# Interface substitutions in a minibinder against a Marvinbryantia DUF3783 protein

The target was a DUF3783 domain-containing protein from Marvinbryantia.

Target sequence: MKSIVLCYNLEGTDKGRKLAGIFRLLGCELRHVQKQELLAPIGALAGIFAEDAAKQPYLGSGFPEEMLVLHMAGEEVLDIALQMMRKEQAAVALKAVLTPHNMQWSSLELYEEIRREHAAMAGRRAPEQ

Starting binder sequence: DEEDEEDDELMKRIAKTLMELIKEMIKKLIKFVKKDKKDDDDDDDDDDEGGEEKIRRGDPNYREYFKKTLGVILTLFKNLLAIMPELQ

Folding the sequences together gives this model.
């Protein structure tokens, strides 16, 4: 299994450079997803399957938030990645693990799902989260 | 140039952070082994026969956890050596 991380809106930034270093040390390939690719299935962007039908360029405005899609070899490496990100002040609020269920989704579909979940969590005052 | 020096320092700091986390993983693995050994050492004449108890300590999750954790530790050390020539 090839570990890969899809990065959004981090190319050329300080945080993006930190993430590149972190994931390189963890044996993960890091790919910066371009705006025109946002309609392609995230599984295709991660190289899990081939995709011709998703070659239609996305022409919209995309989204401005940093986001990561994580396809990693195990929970241990994922936990290390998250800890390193925190220690290096490179945390990214919108994150998801690539799964068989979501790998058919476009980055835009995933973004909307994560953003909704993250906004709900950030709006809470009590520890019910 | 200046960007190259900043990248080298960044990578050194990140490598140090990873080494600290690897040390924590090793501590957890040692603690996990000591807990299992402690239980065996309490009945010194039949505890190593835990494998003889068939499946109780032959729990696939126990061996899988140990193998996975050690495997990850070794892989991360290998990555450190391969990506940070200054650490060689």

All structures and binding effects described here were computed, and only experiments could confirm them.

## The first helix opposite the target's Gly21

The first variant, R13K with I14L, was predicted to bind more tightly than the starting design. Binder Arg13 had formed a salt bridge with the target's Glu88 but lay near its like-charged Lys18; lysine kept the bridge without that close approach. Leu14 retained isoleucine's packing against target Gly21, Ile22 and Glu88, while giving up Lys18 and Leu25. Reduced repulsion or leucine's greater helix propensity may have helped. Both substitutions were carried forward in this variant, now the incumbent.

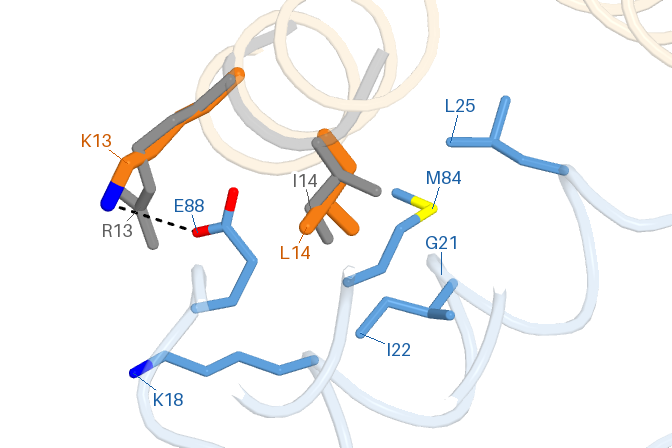
I14L and R13K near target Lys18, Gly21, Ile22 and Glu88, with old side chains in gray, new ones in orange and target residues in blue. Here and below, any dashes link polar atoms that lie close in one sampled model; the description keeps to bonds found in a majority of the models.

Combining L14F with K38G was predicted to destabilize the complex. Binder Phe14 added contacts with the target's Lys18 and Leu25, but binder Leu10 lost its packing on target Arg17. Position 38, in a loop, had no persistent contact in either form. The ring may have been too bulky for the site, and the incumbent stood.

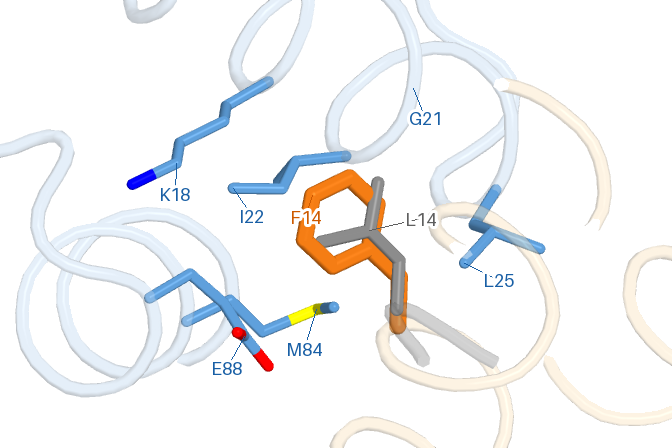
L14F beside target Lys18, Gly21, Ile22 and Leu25.

The variant bearing L14Q and L18V was predicted to bind much worse. Binder Gln14 hydrogen-bonded to the target's Glu88 and Lys18 backbone but left Ile22, while binder Val18 touched target Leu25 as well as Met84. The binder also lost Met11's packing and Lys13's salt bridge. The new hydrogen bonds probably could not repay the cost of placing an amide in a largely nonpolar site.

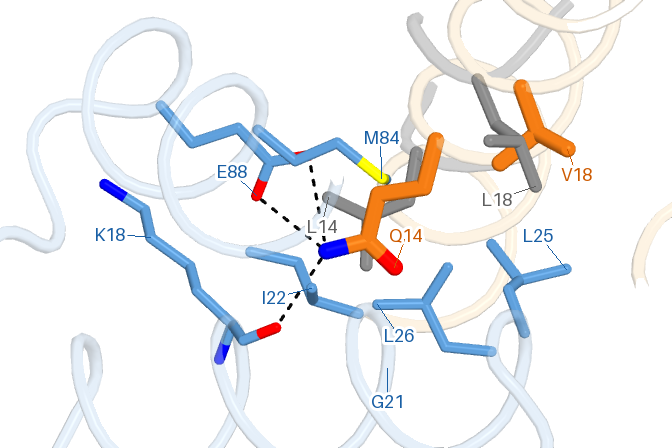
L14Q and L18V with target Lys18, Ile22, Leu25, Met84 and Glu88.

## The flanking positions and the amino terminus

M11I together with L21I was predicted to leave binding essentially unchanged. Binder Ile11 covered the target's Gly21 and Leu25 as methionine had. Binder Ile21 kept target Gln83 and exchanged Lys87 for Ile80 and Met84. These conservative hydrophobic replacements appeared to be tolerated but were not adopted.

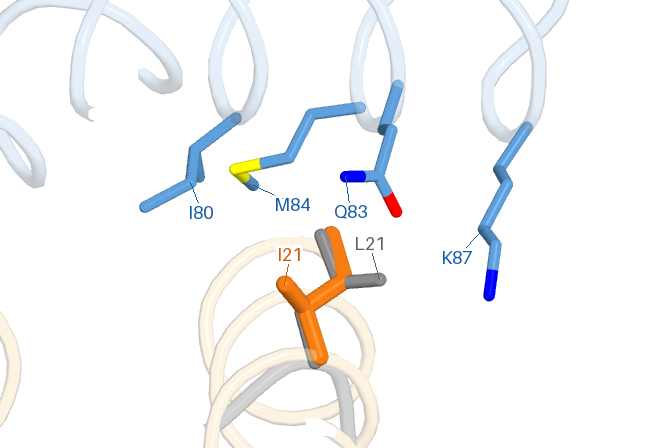
L21I next to target Ile80, Gln83, Met84 and Lys87.

D1S and D8K were jointly predicted to stabilize the complex. Neither position, at the binder's amino terminus and early in its first helix, touched the target consistently before or after, so contacts did not explain the result. Easing repulsion within this very acidic stretch was one possible cause. The variant became the incumbent, and both substitutions were carried forward.

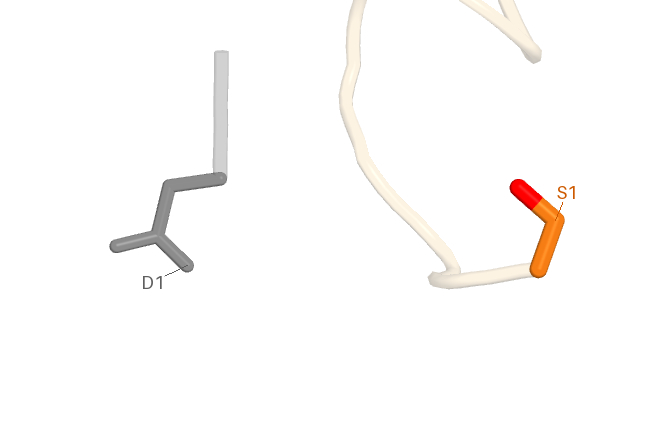
D1S, with the old binder superposed on the new pose and no target residue near enough to draw.

Pairing L21I with I83Q was predicted to weaken binding. Binder Ile21 reached the target's Ile80, Met84 and Lys87 in addition to Gln83. On the binder's second helix, Gln83 preserved the packing on target Arg24 and Leu25 and hydrogen-bonded to Arg24, but binder Asn79 lost its packing and backbone hydrogen bond with Leu25. Since L21I had been tolerated in another pairing, I83Q was the likelier cause.

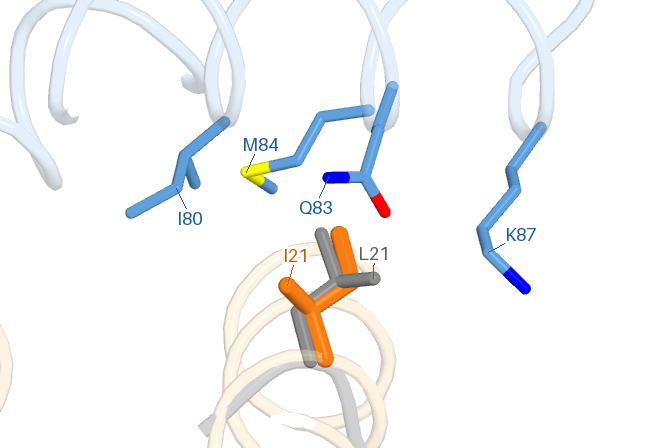
L21I facing target Ile80, Gln83, Met84 and Lys87.

## The nonpolar center and its polar rim

With L14M and L18M, the binder was predicted to bind more weakly. Its Met14 added the target's Lys18 to leucine's contacts, and its Met18 extended beyond target Met84 to Leu25, Leu26 and Ile80. The wider contact did not account for the outcome, although immobilizing two flexible side chains may have carried a cost.

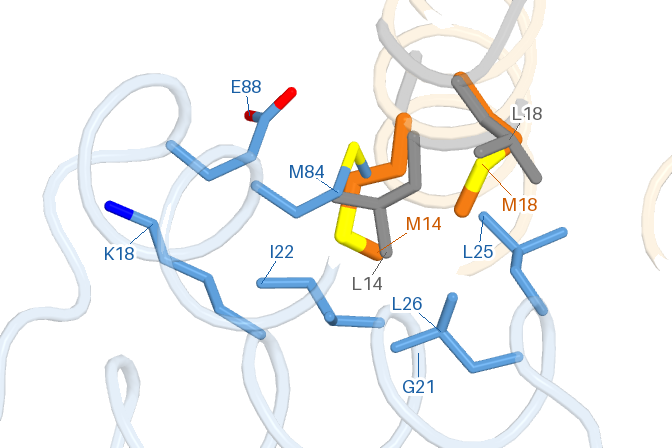
L14M and L18M among target Lys18, Ile22, Leu25, Leu26 and Met84.

The substitutions D7Y and L10Q were predicted to be harmless together. Binder position 7 exchanged a salt bridge with the target's Arg17 for a hydrogen bond to Arg24, and Gln10 stayed against target Lys18 while leaving Arg17. Binder Leu14 and Leu21 both gained packing on target Met84, perhaps in compensation. The incumbent was retained.

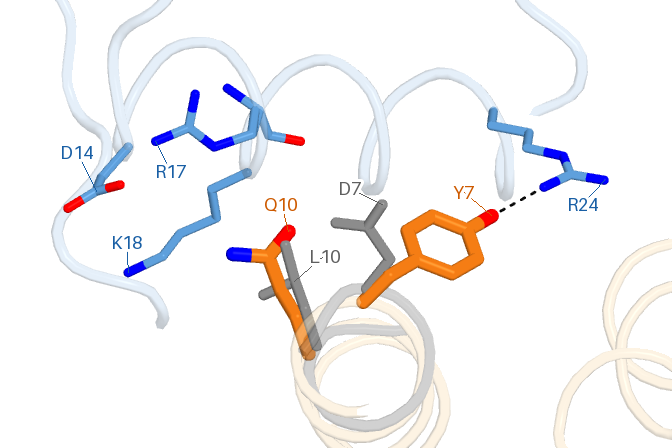
L10Q and D7Y near target Asp14, Arg17, Lys18 and Arg24.

For T17V with K68R, no appreciable change in binding was predicted. Binder Val17, similar in shape to threonine, still rested on the target's Met84 and Lys87 but lacked the hydroxyl that had bonded to Glu88. On the second helix, Arg68 reproduced lysine's packing and salt bridge with target Glu76. The hydrogen bond thus appeared dispensable in this pairing.

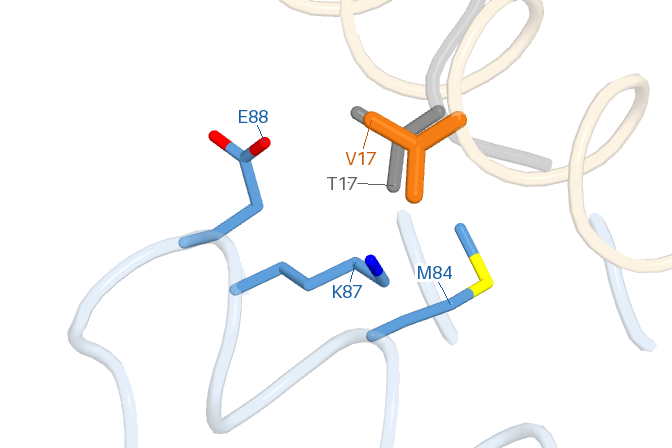
T17V against target Met84, Lys87 and Glu88.

E6D combined with I83W was predicted to be harmful. Shortening binder Glu6 removed only a glancing contact with the target's Arg17. Binder Trp83 packed on target Arg24 and Leu25, as isoleucine had, but the salt bridge from binder Glu86 to Arg24 disappeared. The large indole may have disturbed that neighboring pair.

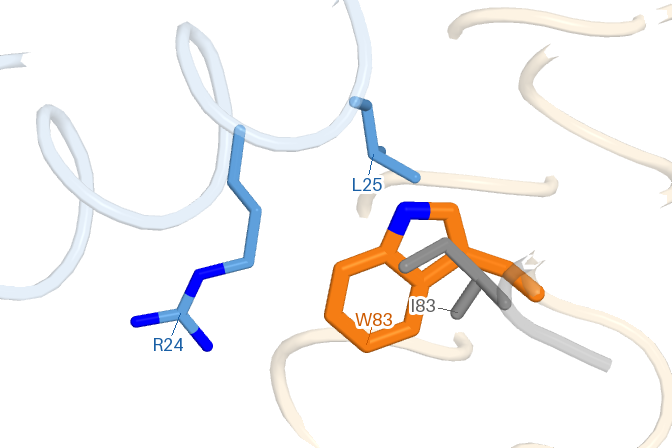
I83W beside target Arg24 and Leu25.

## Binder positions 14 and 68

The variant with L14Y and K68A was predicted to destabilize the complex severely. Binder Tyr14 added contact with the target's Lys18, while binder Leu10 came away from both Arg17 and Lys18. Ala68 only grazed target Glu76 and could not form lysine's salt bridge. Crowding at one end of the interface may therefore have compounded the loss of a charge pair at the other.

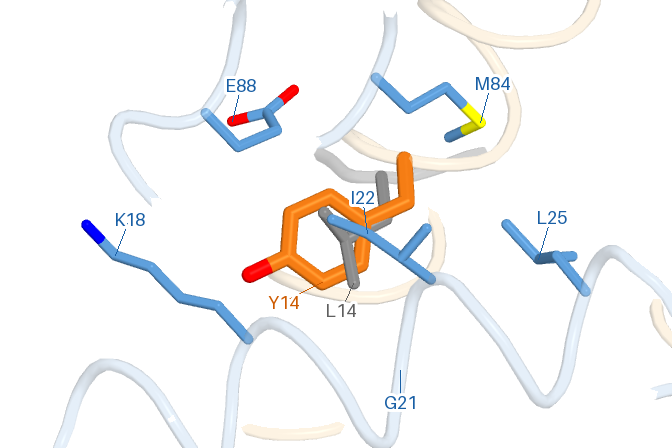
L14Y with target Lys18, Gly21, Ile22 and Glu88.

When L14Y was accompanied by K68R, the binder was predicted to bind worse than the incumbent, though by less than the preceding variant. Arg68 maintained the salt bridge to the target's Glu76. Tyr14 reached target Lys18 and Leu25, and these residues lost their packing with binder Leu10 and Asn79, respectively. The two tyrosine variants differed only at position 68, so arginine was favored over alanine there. The earlier tolerance of K68R pointed to tyrosine as the remaining liability.

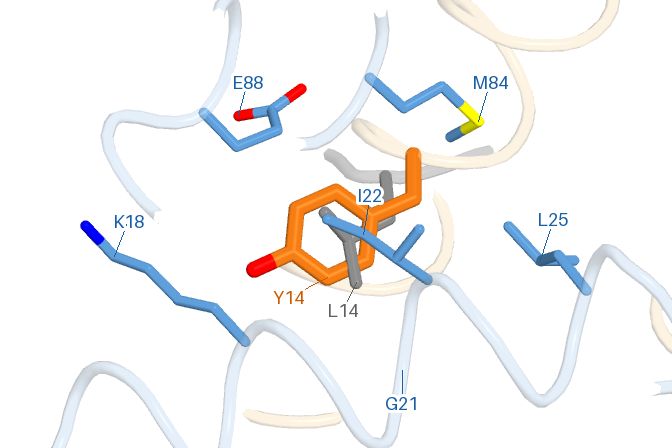
L14Y among target Lys18, Gly21, Ile22, Leu25 and Glu88.

L14F alongside K68Y was predicted to bind more weakly. Binder Phe14 again touched the target's Lys18, and binder Leu10 again lost target Arg17. Tyr68 packed against target Glu76 without a salt bridge. The recurring loss of Leu10 contacts suggested that an aromatic ring at position 14 disturbed the adjacent helical turn.

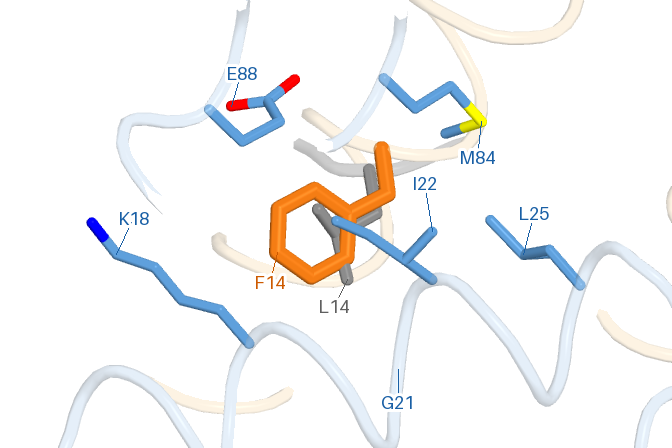
L14F near target Lys18, Gly21, Ile22 and Glu88.

## The first helix opposite the target's Met84 and Glu88

Together, E6D and K13L were predicted to have little effect on binding. Binder Asp6 brushed the target's Arg17, as glutamate had, and Leu13 replaced the salt bridge to target Glu88 with a marginal contact. That bridge apparently contributed little. The tolerance of E6D also made I83W the more probable cause of the earlier predicted weakening.

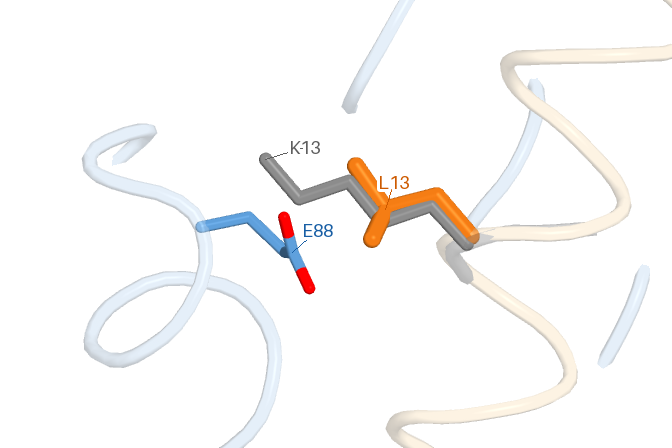
K13L opposite target Glu88.

L18Q with I83E was predicted to destabilize the complex. Binder Gln18 kept its contact with the target's Met84, packed on Leu25 and hydrogen-bonded to its backbone. Binder Glu83 added a salt bridge to target Arg24, while binder Asn79 lost its packing on Leu25. Surrounding that leucine with polar groups may have cost more in desolvation than the new bonds returned.

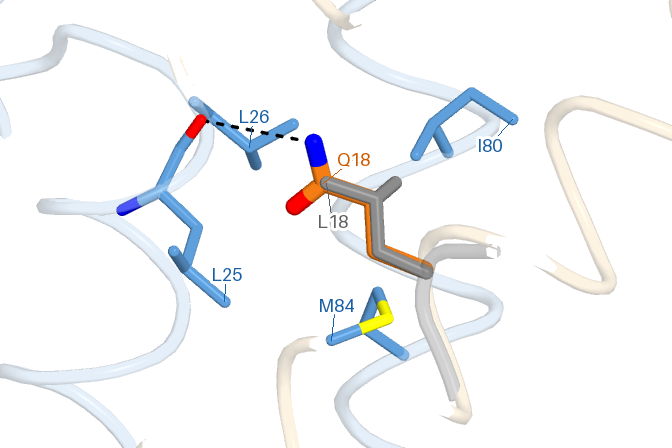
L18Q near target Leu25, Leu26, Ile80 and Met84.

The combination of L14Y and L18A was predicted to be very harmful. No reliable bound arrangement emerged, so new contacts could not be assigned. Plausibly, a bulky ring opposite the target's Gly21 and the removal of the leucine that had packed on its Met84 together undermined the center of the interface.

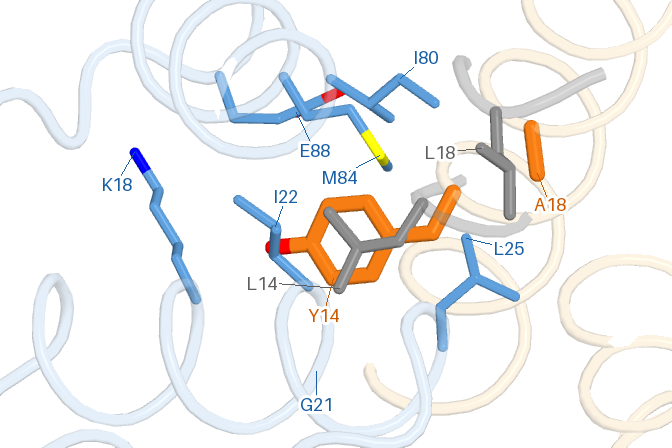
L14Y and L18A with target Gly21, Ile22, Leu25 and Met84.

## Around the target's Ile80 and Leu25

E24F and M25R were predicted to be neutral as a pair. Binder position 24 lost its faint contact with the target's Gln83. Binder Arg25 retained methionine's packing on target Ile80, formed salt bridges with Glu76 and Asp79, and hydrogen-bonded to Gln83, while binder Asn79 stopped packing on target Leu25. The added polar bonds, perhaps offset by desolvation, did not displace the incumbent.

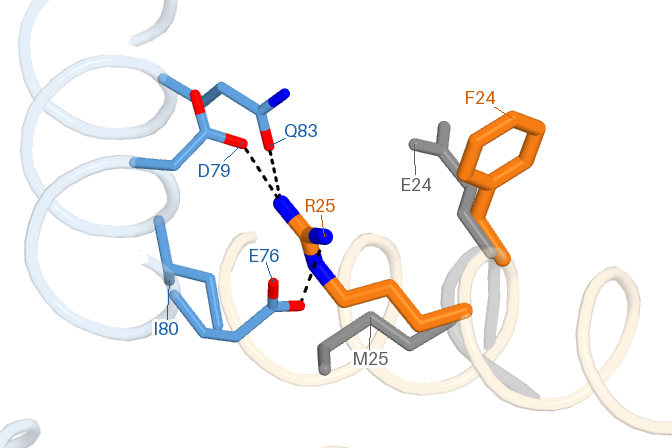
M25R and E24F beside target Glu76, Asp79, Ile80 and Gln83.

The variant carrying L14V and L21T was predicted to bind worse. Binder Val14 touched the target's Ile22 and Leu25 but no longer Gly21 or Glu88, and Thr21 traded packing on target Gln83 for a hydrogen bond to Lys87. Binder Lys13 also approached the like-charged target Lys18. Both new residues were smaller and less favorable to a helix than leucine, which may have loosened the fit.

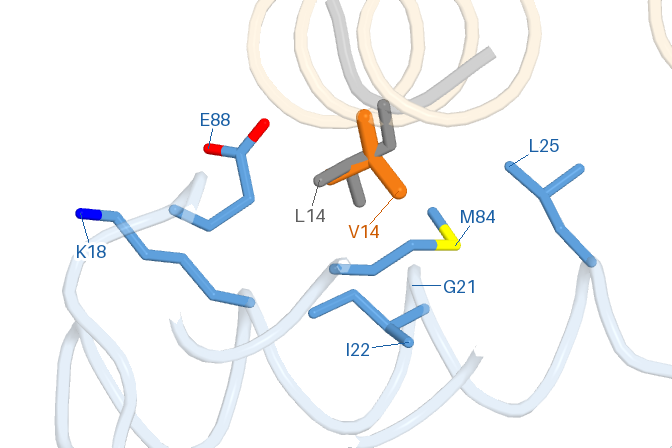
L14V near target Gly21, Ile22, Leu25 and Glu88.

E24I paired with L80K was predicted to bind far more weakly. Binder Glu24 and Leu80 had only skimmed the target's Gln83 and Leu25, respectively, and neither replacement made a lasting contact. These small losses did not explain so large an effect. Lysine may instead have disrupted packing between the binder's own helices.

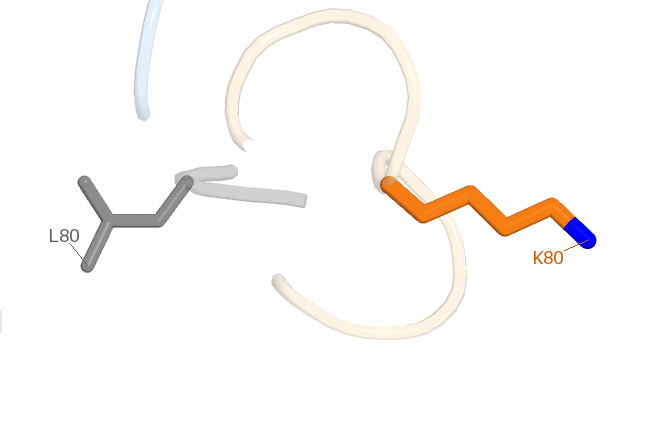
L80K, with the old binder overlaid on the new pose and no target residue within drawing range.

## What the target favors in a binder

The best design was the fifth variant, carrying D1S, D8K, R13K and I14L. It had a confidently modelled interface and was predicted to bind much more tightly than the starting design.

Final binder sequence: SEEDEEDKELMKKLAKTLMELIKEMIKKLIKFVKKDKKDDDDDDDDDDEGGEEKIRRGDPNYREYFKKTLGVILTLFKNLLAIMPELQ

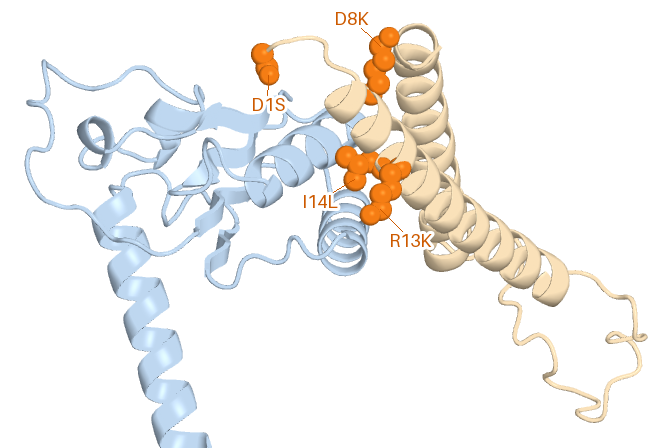
The whole final complex, with the target in pale blue, the binder in pale orange and side chains that differ from the start as orange spheres.

Because substitutions were made in pairs, most individual preferences were inferred. The predictions favored a center of medium-sized aliphatic side chains: binder Leu14 against target Gly21 and Ile22, Leu18 against Met84, and Ile83 against Arg24 and Leu25. Binder positions 11 and 21 accepted isoleucine as well as their original hydrophobic residues. On the second helix, Val72 and Leu76 supplied further packing, Asn79 hydrogen-bonded to the target's Leu25 backbone, and Leu80 appeared worth preserving despite its slight contact.

At the rim, the predictions favored lysine or arginine at binder position 68, facing target Glu76, and retained binder Glu86 opposite target Arg24. A less acidic amino terminus was also favored, whereas binder positions 7, 10, 13, 17 and 25 tolerated changes in chemistry. They argued against aromatic, polar, smaller or more flexible replacements for Leu14, polar or bulky residues at 83, polar or smaller residues at 18, and a charge at 80. Extra contacts or hydrogen bonds alone did not signal tighter predicted binding.